Mutating a nanobody against a gamma carbonic anhydrase family protein

The target is a gamma carbonic anhydrase family protein from Candidatus Naiadarchaeales.

Target sequence: MKKSKLQFIHPKATVVGSVKLGKYVSIWPGAVLRGDFHKIEVGDYTNVQDNAVLHGSHTKPAIVGNNVSIGHGAIVHGCTIGDYVLVGMGAIILSGAKIANNCFIGAGALVPEDAKLESGVYVGVPARKFRDMKKGDHDYIRKNALDYWEMAQKYMRNK

Starting nanobody, numbered sequentially rather than by an antibody scheme: QVQLVESGGGLVQAGDSLRLACAASGITVNDYSMGWFRQAPGKEREYIARIWAFMDVTYYADSVKGRYTISRDNAKNTAYLQMNSLKPEDTANYYCAARDLLRSPPWDDSFDYWGQGTQVTVSS

All structures here are computer models, and all binding effects are predicted from them, not measured.

1. What does A53S do in the nanobody's CDR2? Ala53 rests against target Glu150 and hydrogen-bonds to it through the backbone. The mutation is predicted to weaken binding greatly, so the starting sequence remains the working design. No reliable complex emerges, perhaps because this snug spot cannot accommodate even an added hydroxyl.

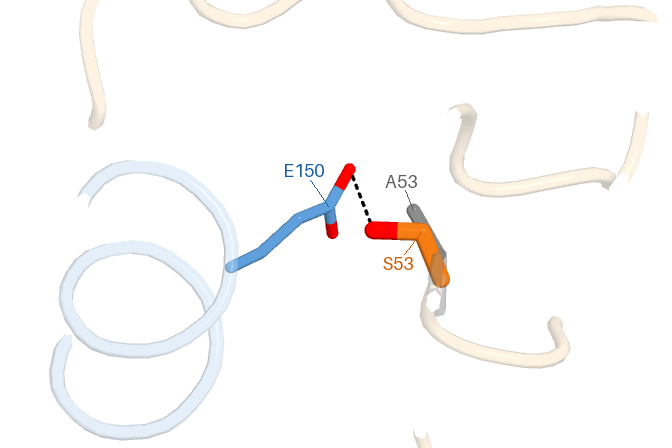
A53S beside target Glu150, with the old side chain gray, the new one orange and target residues blue. In every panel, a dashed line is a polar contact in that particular model; the text follows the consensus of the predictions, so the two can differ.

2. How do Y32R, R99N, L102I and D109E fare together? Binder Tyr32 in CDR1 grazes target Lys154. In CDR3, Leu102 lies against target Lys154 and Tyr155, while Arg99 sits near target Lys143 and Asp109 forms a salt bridge with it. The predicted loss is large, and the set is dropped. The mutant has no dependable placement, and no single mutation can be blamed.

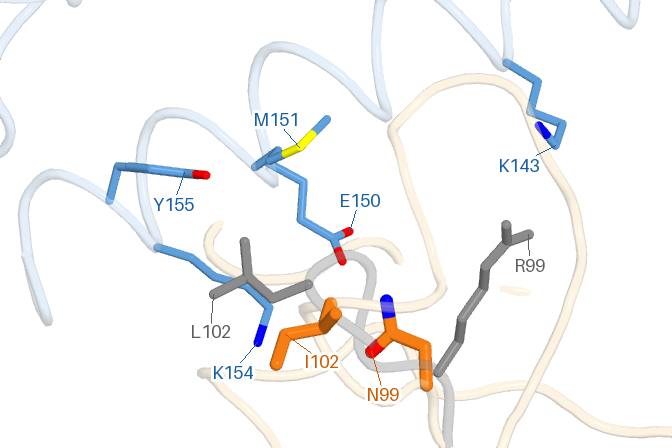
L102I and R99N, overlaid on the earlier pose, with target Lys143, Lys154 and Tyr155.

3. Does R103I in CDR3 matter? Arg103 makes no consistent contact with the target. The mutation is predicted to boost binding and enters the working design. Ile103 has no steady partner either, but binder Leu101 now reaches target Met151, and binder Pro106 meets target Asp147. The benefit may be indirect, through how the loop settles.

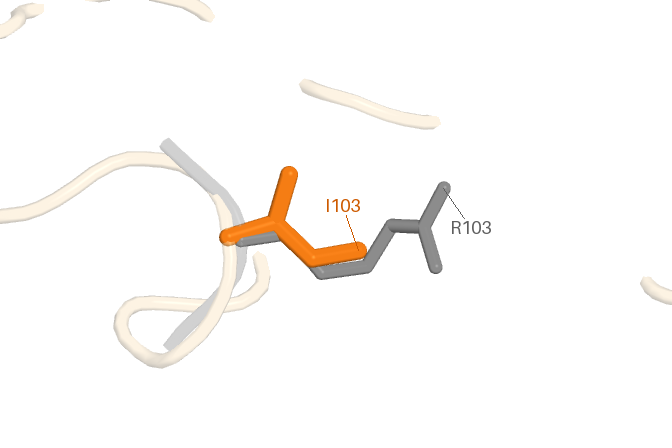
R103I, with no target residue close enough to draw.

4. What follows from S33N in CDR1? Ser33 hydrogen-bonds to target Glu150. The predicted effect is strongly negative, and serine stays. The mutant cannot be positioned with confidence. Asparagine can also donate hydrogen bonds, but is probably too long for the space beside this glutamate.

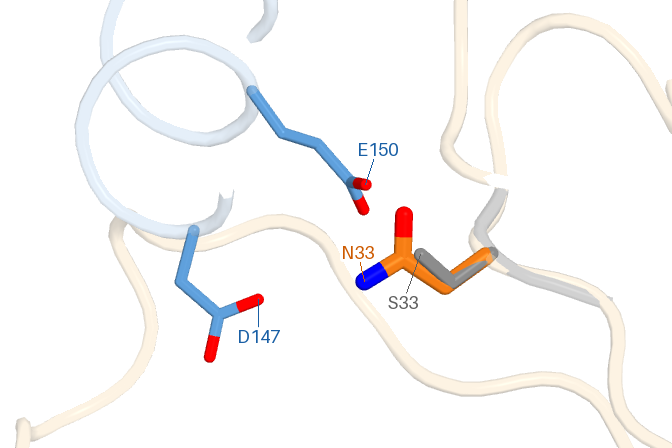
S33N, overlaid on the earlier pose, with target Asp147 and Glu150.

5. What is the effect of F54Y in CDR2? Phe54 lies across target Glu150, Gln153, Lys154 and Arg157. This is a predicted gain, and it is carried forward. Tyr54 touches the same residues, so the contacts do not explain the difference. Its hydroxyl may suit these polar surroundings while the ring preserves the packing.

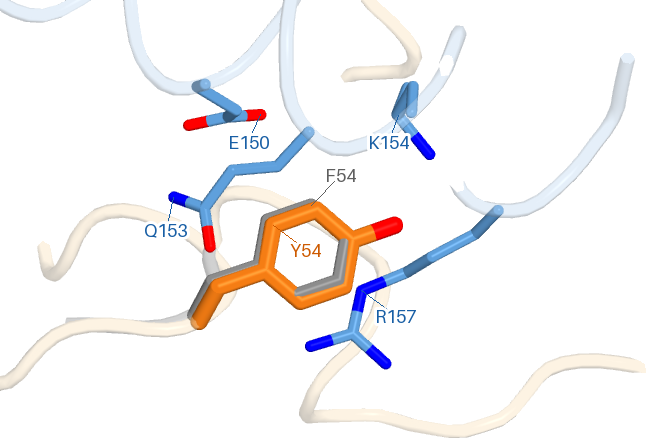
F54Y with target Glu150, Gln153, Lys154 and Arg157.

6. How does R99K in CDR3 compare? In the working design, Arg99 forms a salt bridge with target Asp147 and sits near the like charge of target Lys143. The swap is predicted to diminish binding and is set aside. Lys99 only brushes target Glu150. Binder Tyr59 and Trp107 gain contacts with target Lys143 and Tyr140, respectively, but that lysine loses its hydrogen bond to binder Pro106's backbone and its packing with binder Asp109. Together with the missing bridge, these losses may outweigh the gains in this version of the loop.

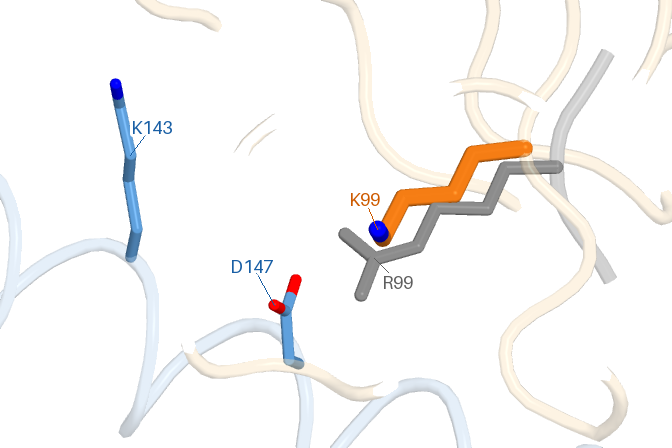
R99K with target Lys143 and Asp147.

7. What happens with W52N in CDR2? Trp52 covers target Lys143, Leu146 and Glu150 and hydrogen-bonds to target Asp147. The mutation is predicted to be very damaging, so tryptophan is retained. No convincing bound arrangement appears, probably because asparagine cannot replace a broad ring spanning successive turns of the target helix.

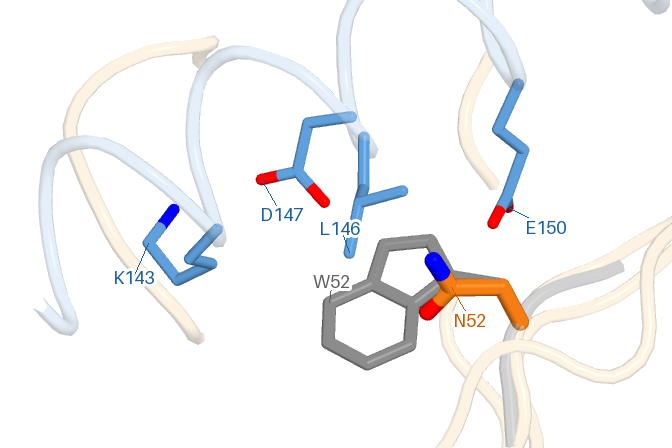
W52N, overlaid on the earlier pose, with target Lys143, Leu146, Asp147 and Glu150.

8. What does D100Y change in CDR3? Asp100 forms a salt bridge with target Lys154. A large loss is predicted, and the mutant is discarded. Its placement is uncertain; tyrosine removes the negative charge and adds bulk, and either could be responsible.

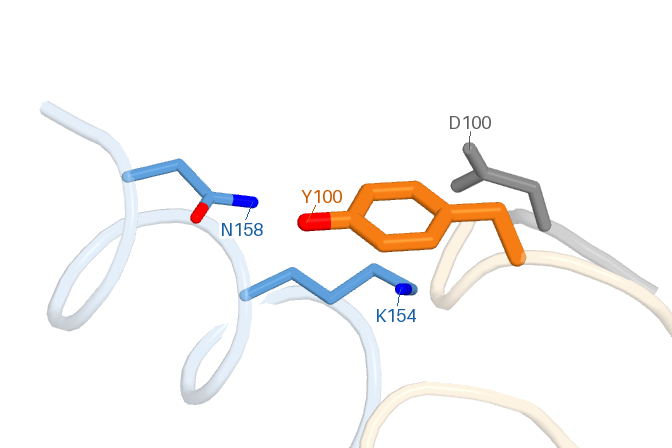
D100Y, overlaid on the earlier pose, with target Lys154 and Asn158.

9. What comes of combining S33T, D100G, L102I and D109S? Binder Ser33 hydrogen-bonds to target Glu150, and binder Leu102 touches target Lys154 and Tyr155. Binder Asp100 and Asp109 pair with target Lys154 and Lys143, respectively. The combination is predicted to weaken binding sharply and is not kept. No trustworthy complex results. Removing both charge pairs is a plausible cause, though the individual effects cannot be separated.

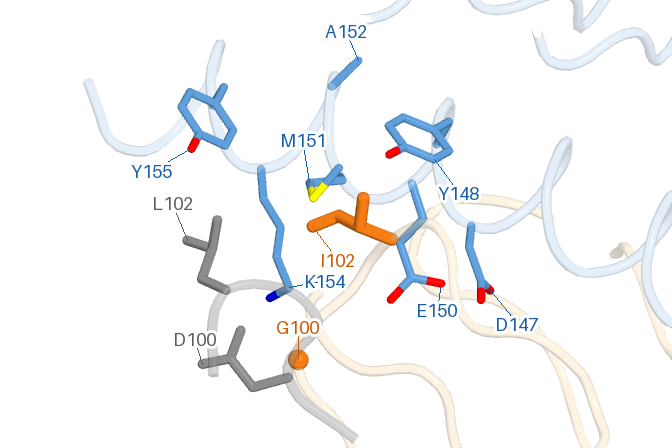
L102I and D100G, overlaid on the earlier pose, with target Glu150, Met151, Lys154 and Tyr155.

10. How does the nanobody respond to D109N? Asp109 in CDR3 leans on target Lys143 and forms a salt bridge with it. The mutation is predicted to be tolerated, with binding about level, and the working design keeps aspartate. Asn109 hydrogen-bonds to the same lysine, suggesting that a neutral polar partner suffices.

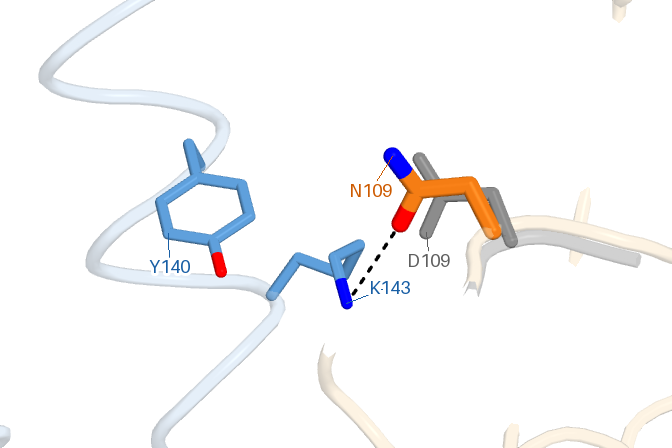
D109N with target Tyr140 and Lys143.

11. What about Y54R in CDR2? Tyr54 spreads over target Glu150, Gln153, Lys154 and Arg157. The predicted effect is negative, and tyrosine stays. Arg54 retains only the contact with target Arg157, bringing like charges together. Repulsion and the loss of the ring's packing probably both contribute.

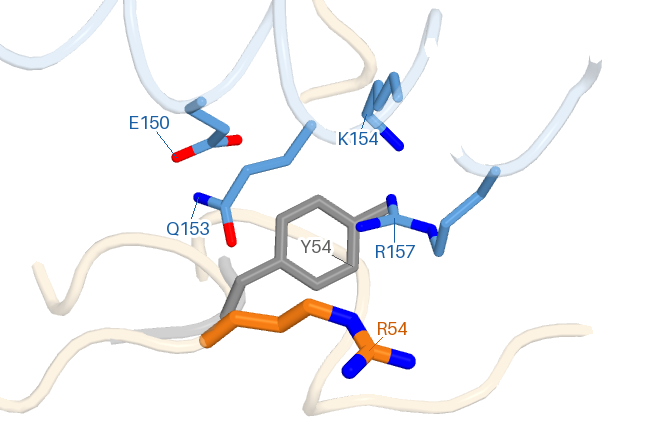
Y54R with target Glu150, Gln153, Lys154 and Arg157.

12. Where do D31E, A53M, L101E and D109R lead? The backbones of binder Asp31 and Ala53 hydrogen-bond to target Lys154 and Glu150, respectively. Binder Leu101 rests on target Asp147 and Glu150, and binder Asp109 pairs with target Lys143. The set is predicted to be highly damaging and is rejected. With no reliable structure, the cause is open: methionine may crowd position 53, while the new charges at 101 and 109 would face like charges.

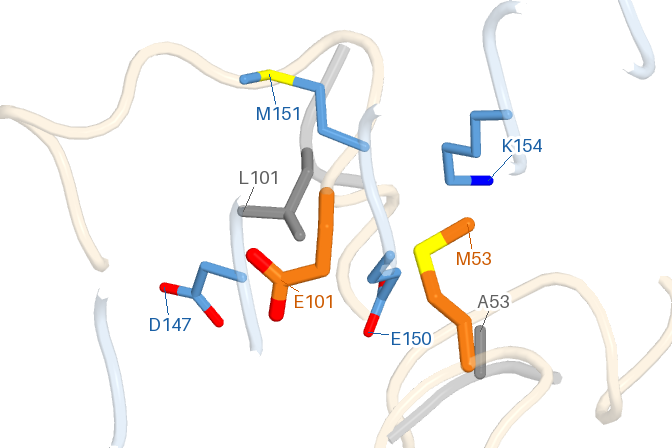
L101E and A53M, overlaid on the earlier pose, with target Asp147, Glu150, Met151 and Lys154.

13. Does M55I in CDR2 make a difference? Met55 nestles against target Trp149 and Glu150. The result is a predicted loss, so methionine remains. Ile55 merely skims target Tyr45, Leu146, Trp149 and Gln153. A shorter, branched chain seems less able to follow this surface than flexible methionine.

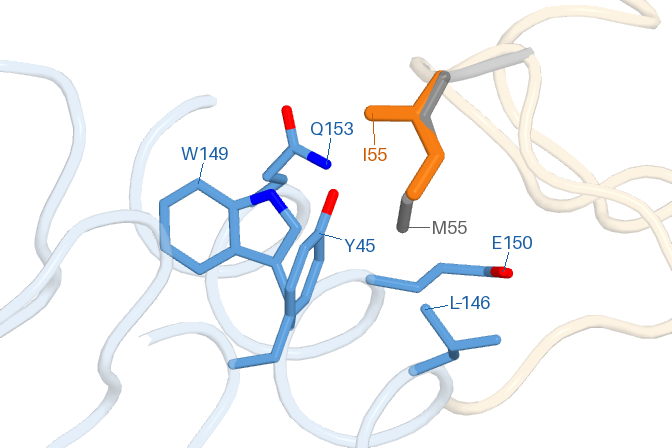
M55I with target Tyr45, Leu146, Trp149, Glu150 and Gln153.

14. How does D100L fare in CDR3? Asp100 is the charge partner of target Lys154. Leucine is predicted to diminish binding greatly and is not adopted. The modelling settles on no clear complex. Since leucine is much nearer aspartate in size than tyrosine is, the missing charge is the likelier explanation for both mutants.

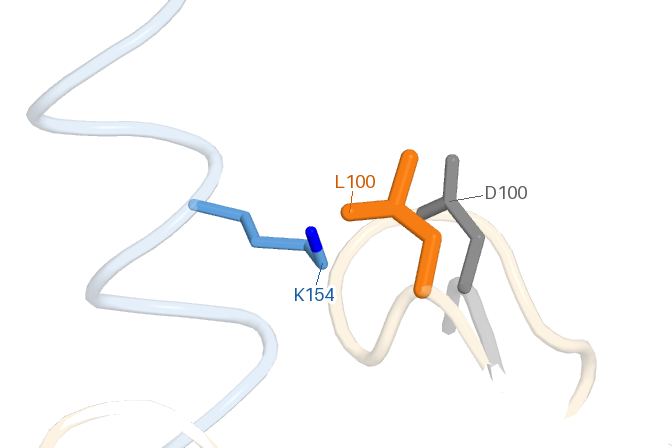
D100L, overlaid on the earlier pose, with target Lys154.

15. What do Y32F, R99K, S104T and S110G do jointly? Binder Tyr32 lightly touches target Glu150 and Lys154, and binder Arg99 bridges to target Asp147 near Lys143. Ser104 and Ser110 in CDR3 have no steady target contact. The set is predicted to be advantageous and joins the working design. Phe32 grazes target Glu150, Thr104 and Gly110 find no regular partner, and Lys99 loses the bridge. Target Lys143 is now near both Lys99 and Arg50 of the binder and loses its packing with binder Asp109. These contacts do not explain the gain. Because R99K alone is a predicted loss, its companions presumably compensate, perhaps through loop shape.

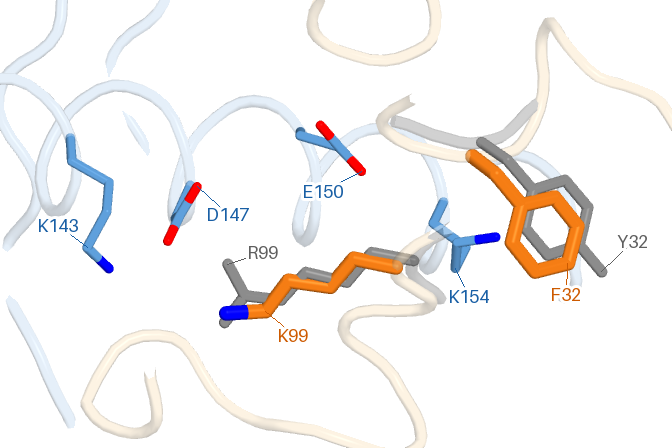
R99K and Y32F with target Lys143, Asp147, Glu150 and Lys154.

16. What results from R50M in CDR2? Arg50 forms a salt bridge with target Asp147 but also lies near positively charged target Lys143. The predicted loss is large, and arginine is kept. The mutant's binding mode is unresolved. The bridge is probably worth more than any relief from repulsion.

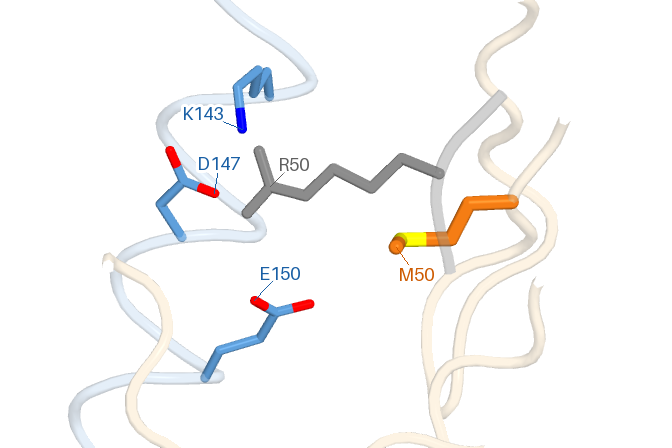
R50M with target Lys143, Asp147 and Glu150.

17. What does L101E do on its own? Leu101 in CDR3 sits against target Asp147, Glu150 and Met151. The mutation is predicted to weaken binding severely, so leucine stays. No credible complex is obtained. Glutamate would put a negative charge beside acidic target residues, probably sacrificing nonpolar packing as well.

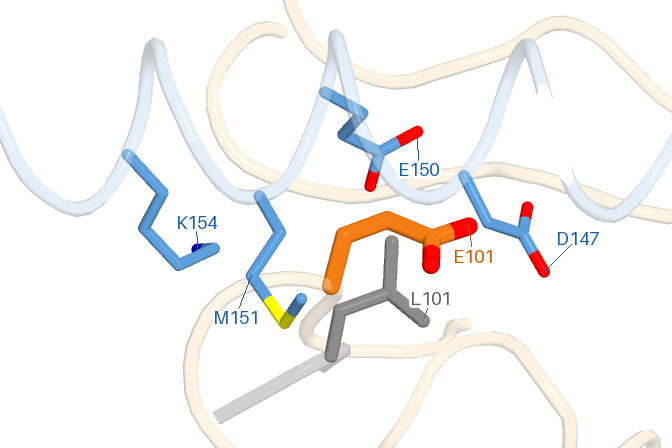
L101E, overlaid on the earlier pose, with target Asp147, Glu150, Met151 and Lys154.

The best design overall is mutant 15, which carries Y32F, F54Y, R99K, R103I, S104T and S110G. Its interface is modelled with confidence, and its predicted gain over the start is large.

Final sequence: QVQLVESGGGLVQAGDSLRLACAASGITVNDFSMGWFRQAPGKEREYIARIWAYMDVTYYADSVKGRYTISRDNAKNTAYLQMNSLKPEDTANYYCAAKDLLITPPWDDGFDYWGQGTQVTVSS

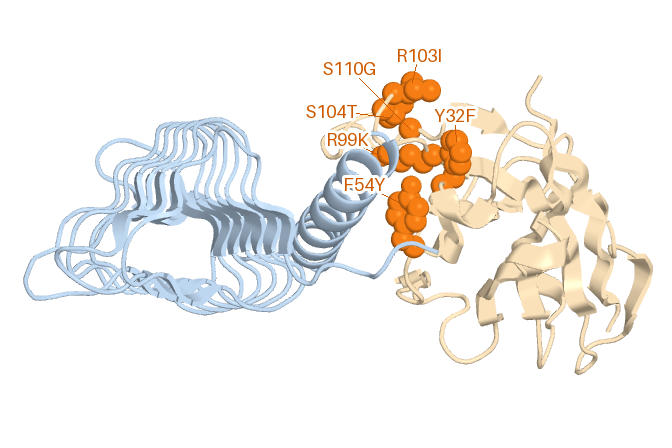
The whole final complex, with the target pale blue, the binder pale orange and side chains that differ from the start as orange spheres.

What does this target want from a binder? The predictions favor a surface matching the mixed charges of the target helix around Lys143, Asp147, Glu150 and Lys154. That means arginine at binder position 50 for target Asp147 and aspartate at 100 for target Lys154, while either aspartate or asparagine at 109 serves target Lys143. Beside target Glu150, they favor the binder's small Ser33 and Ala53.

For packing, they favor the binder's aromatic Trp52 and Tyr54, flexible Met55 and nonpolar Leu101. Isoleucine at 103 appears to help indirectly, and the mutations at 32, 99, 104 and 110 are supported only as a group. In the binder, the predictions argue against enlarging 33 or 53, shrinking 52, removing the charge at 50 or 100, branching 55, or facing a like charge with arginine at 54 or glutamate at 101.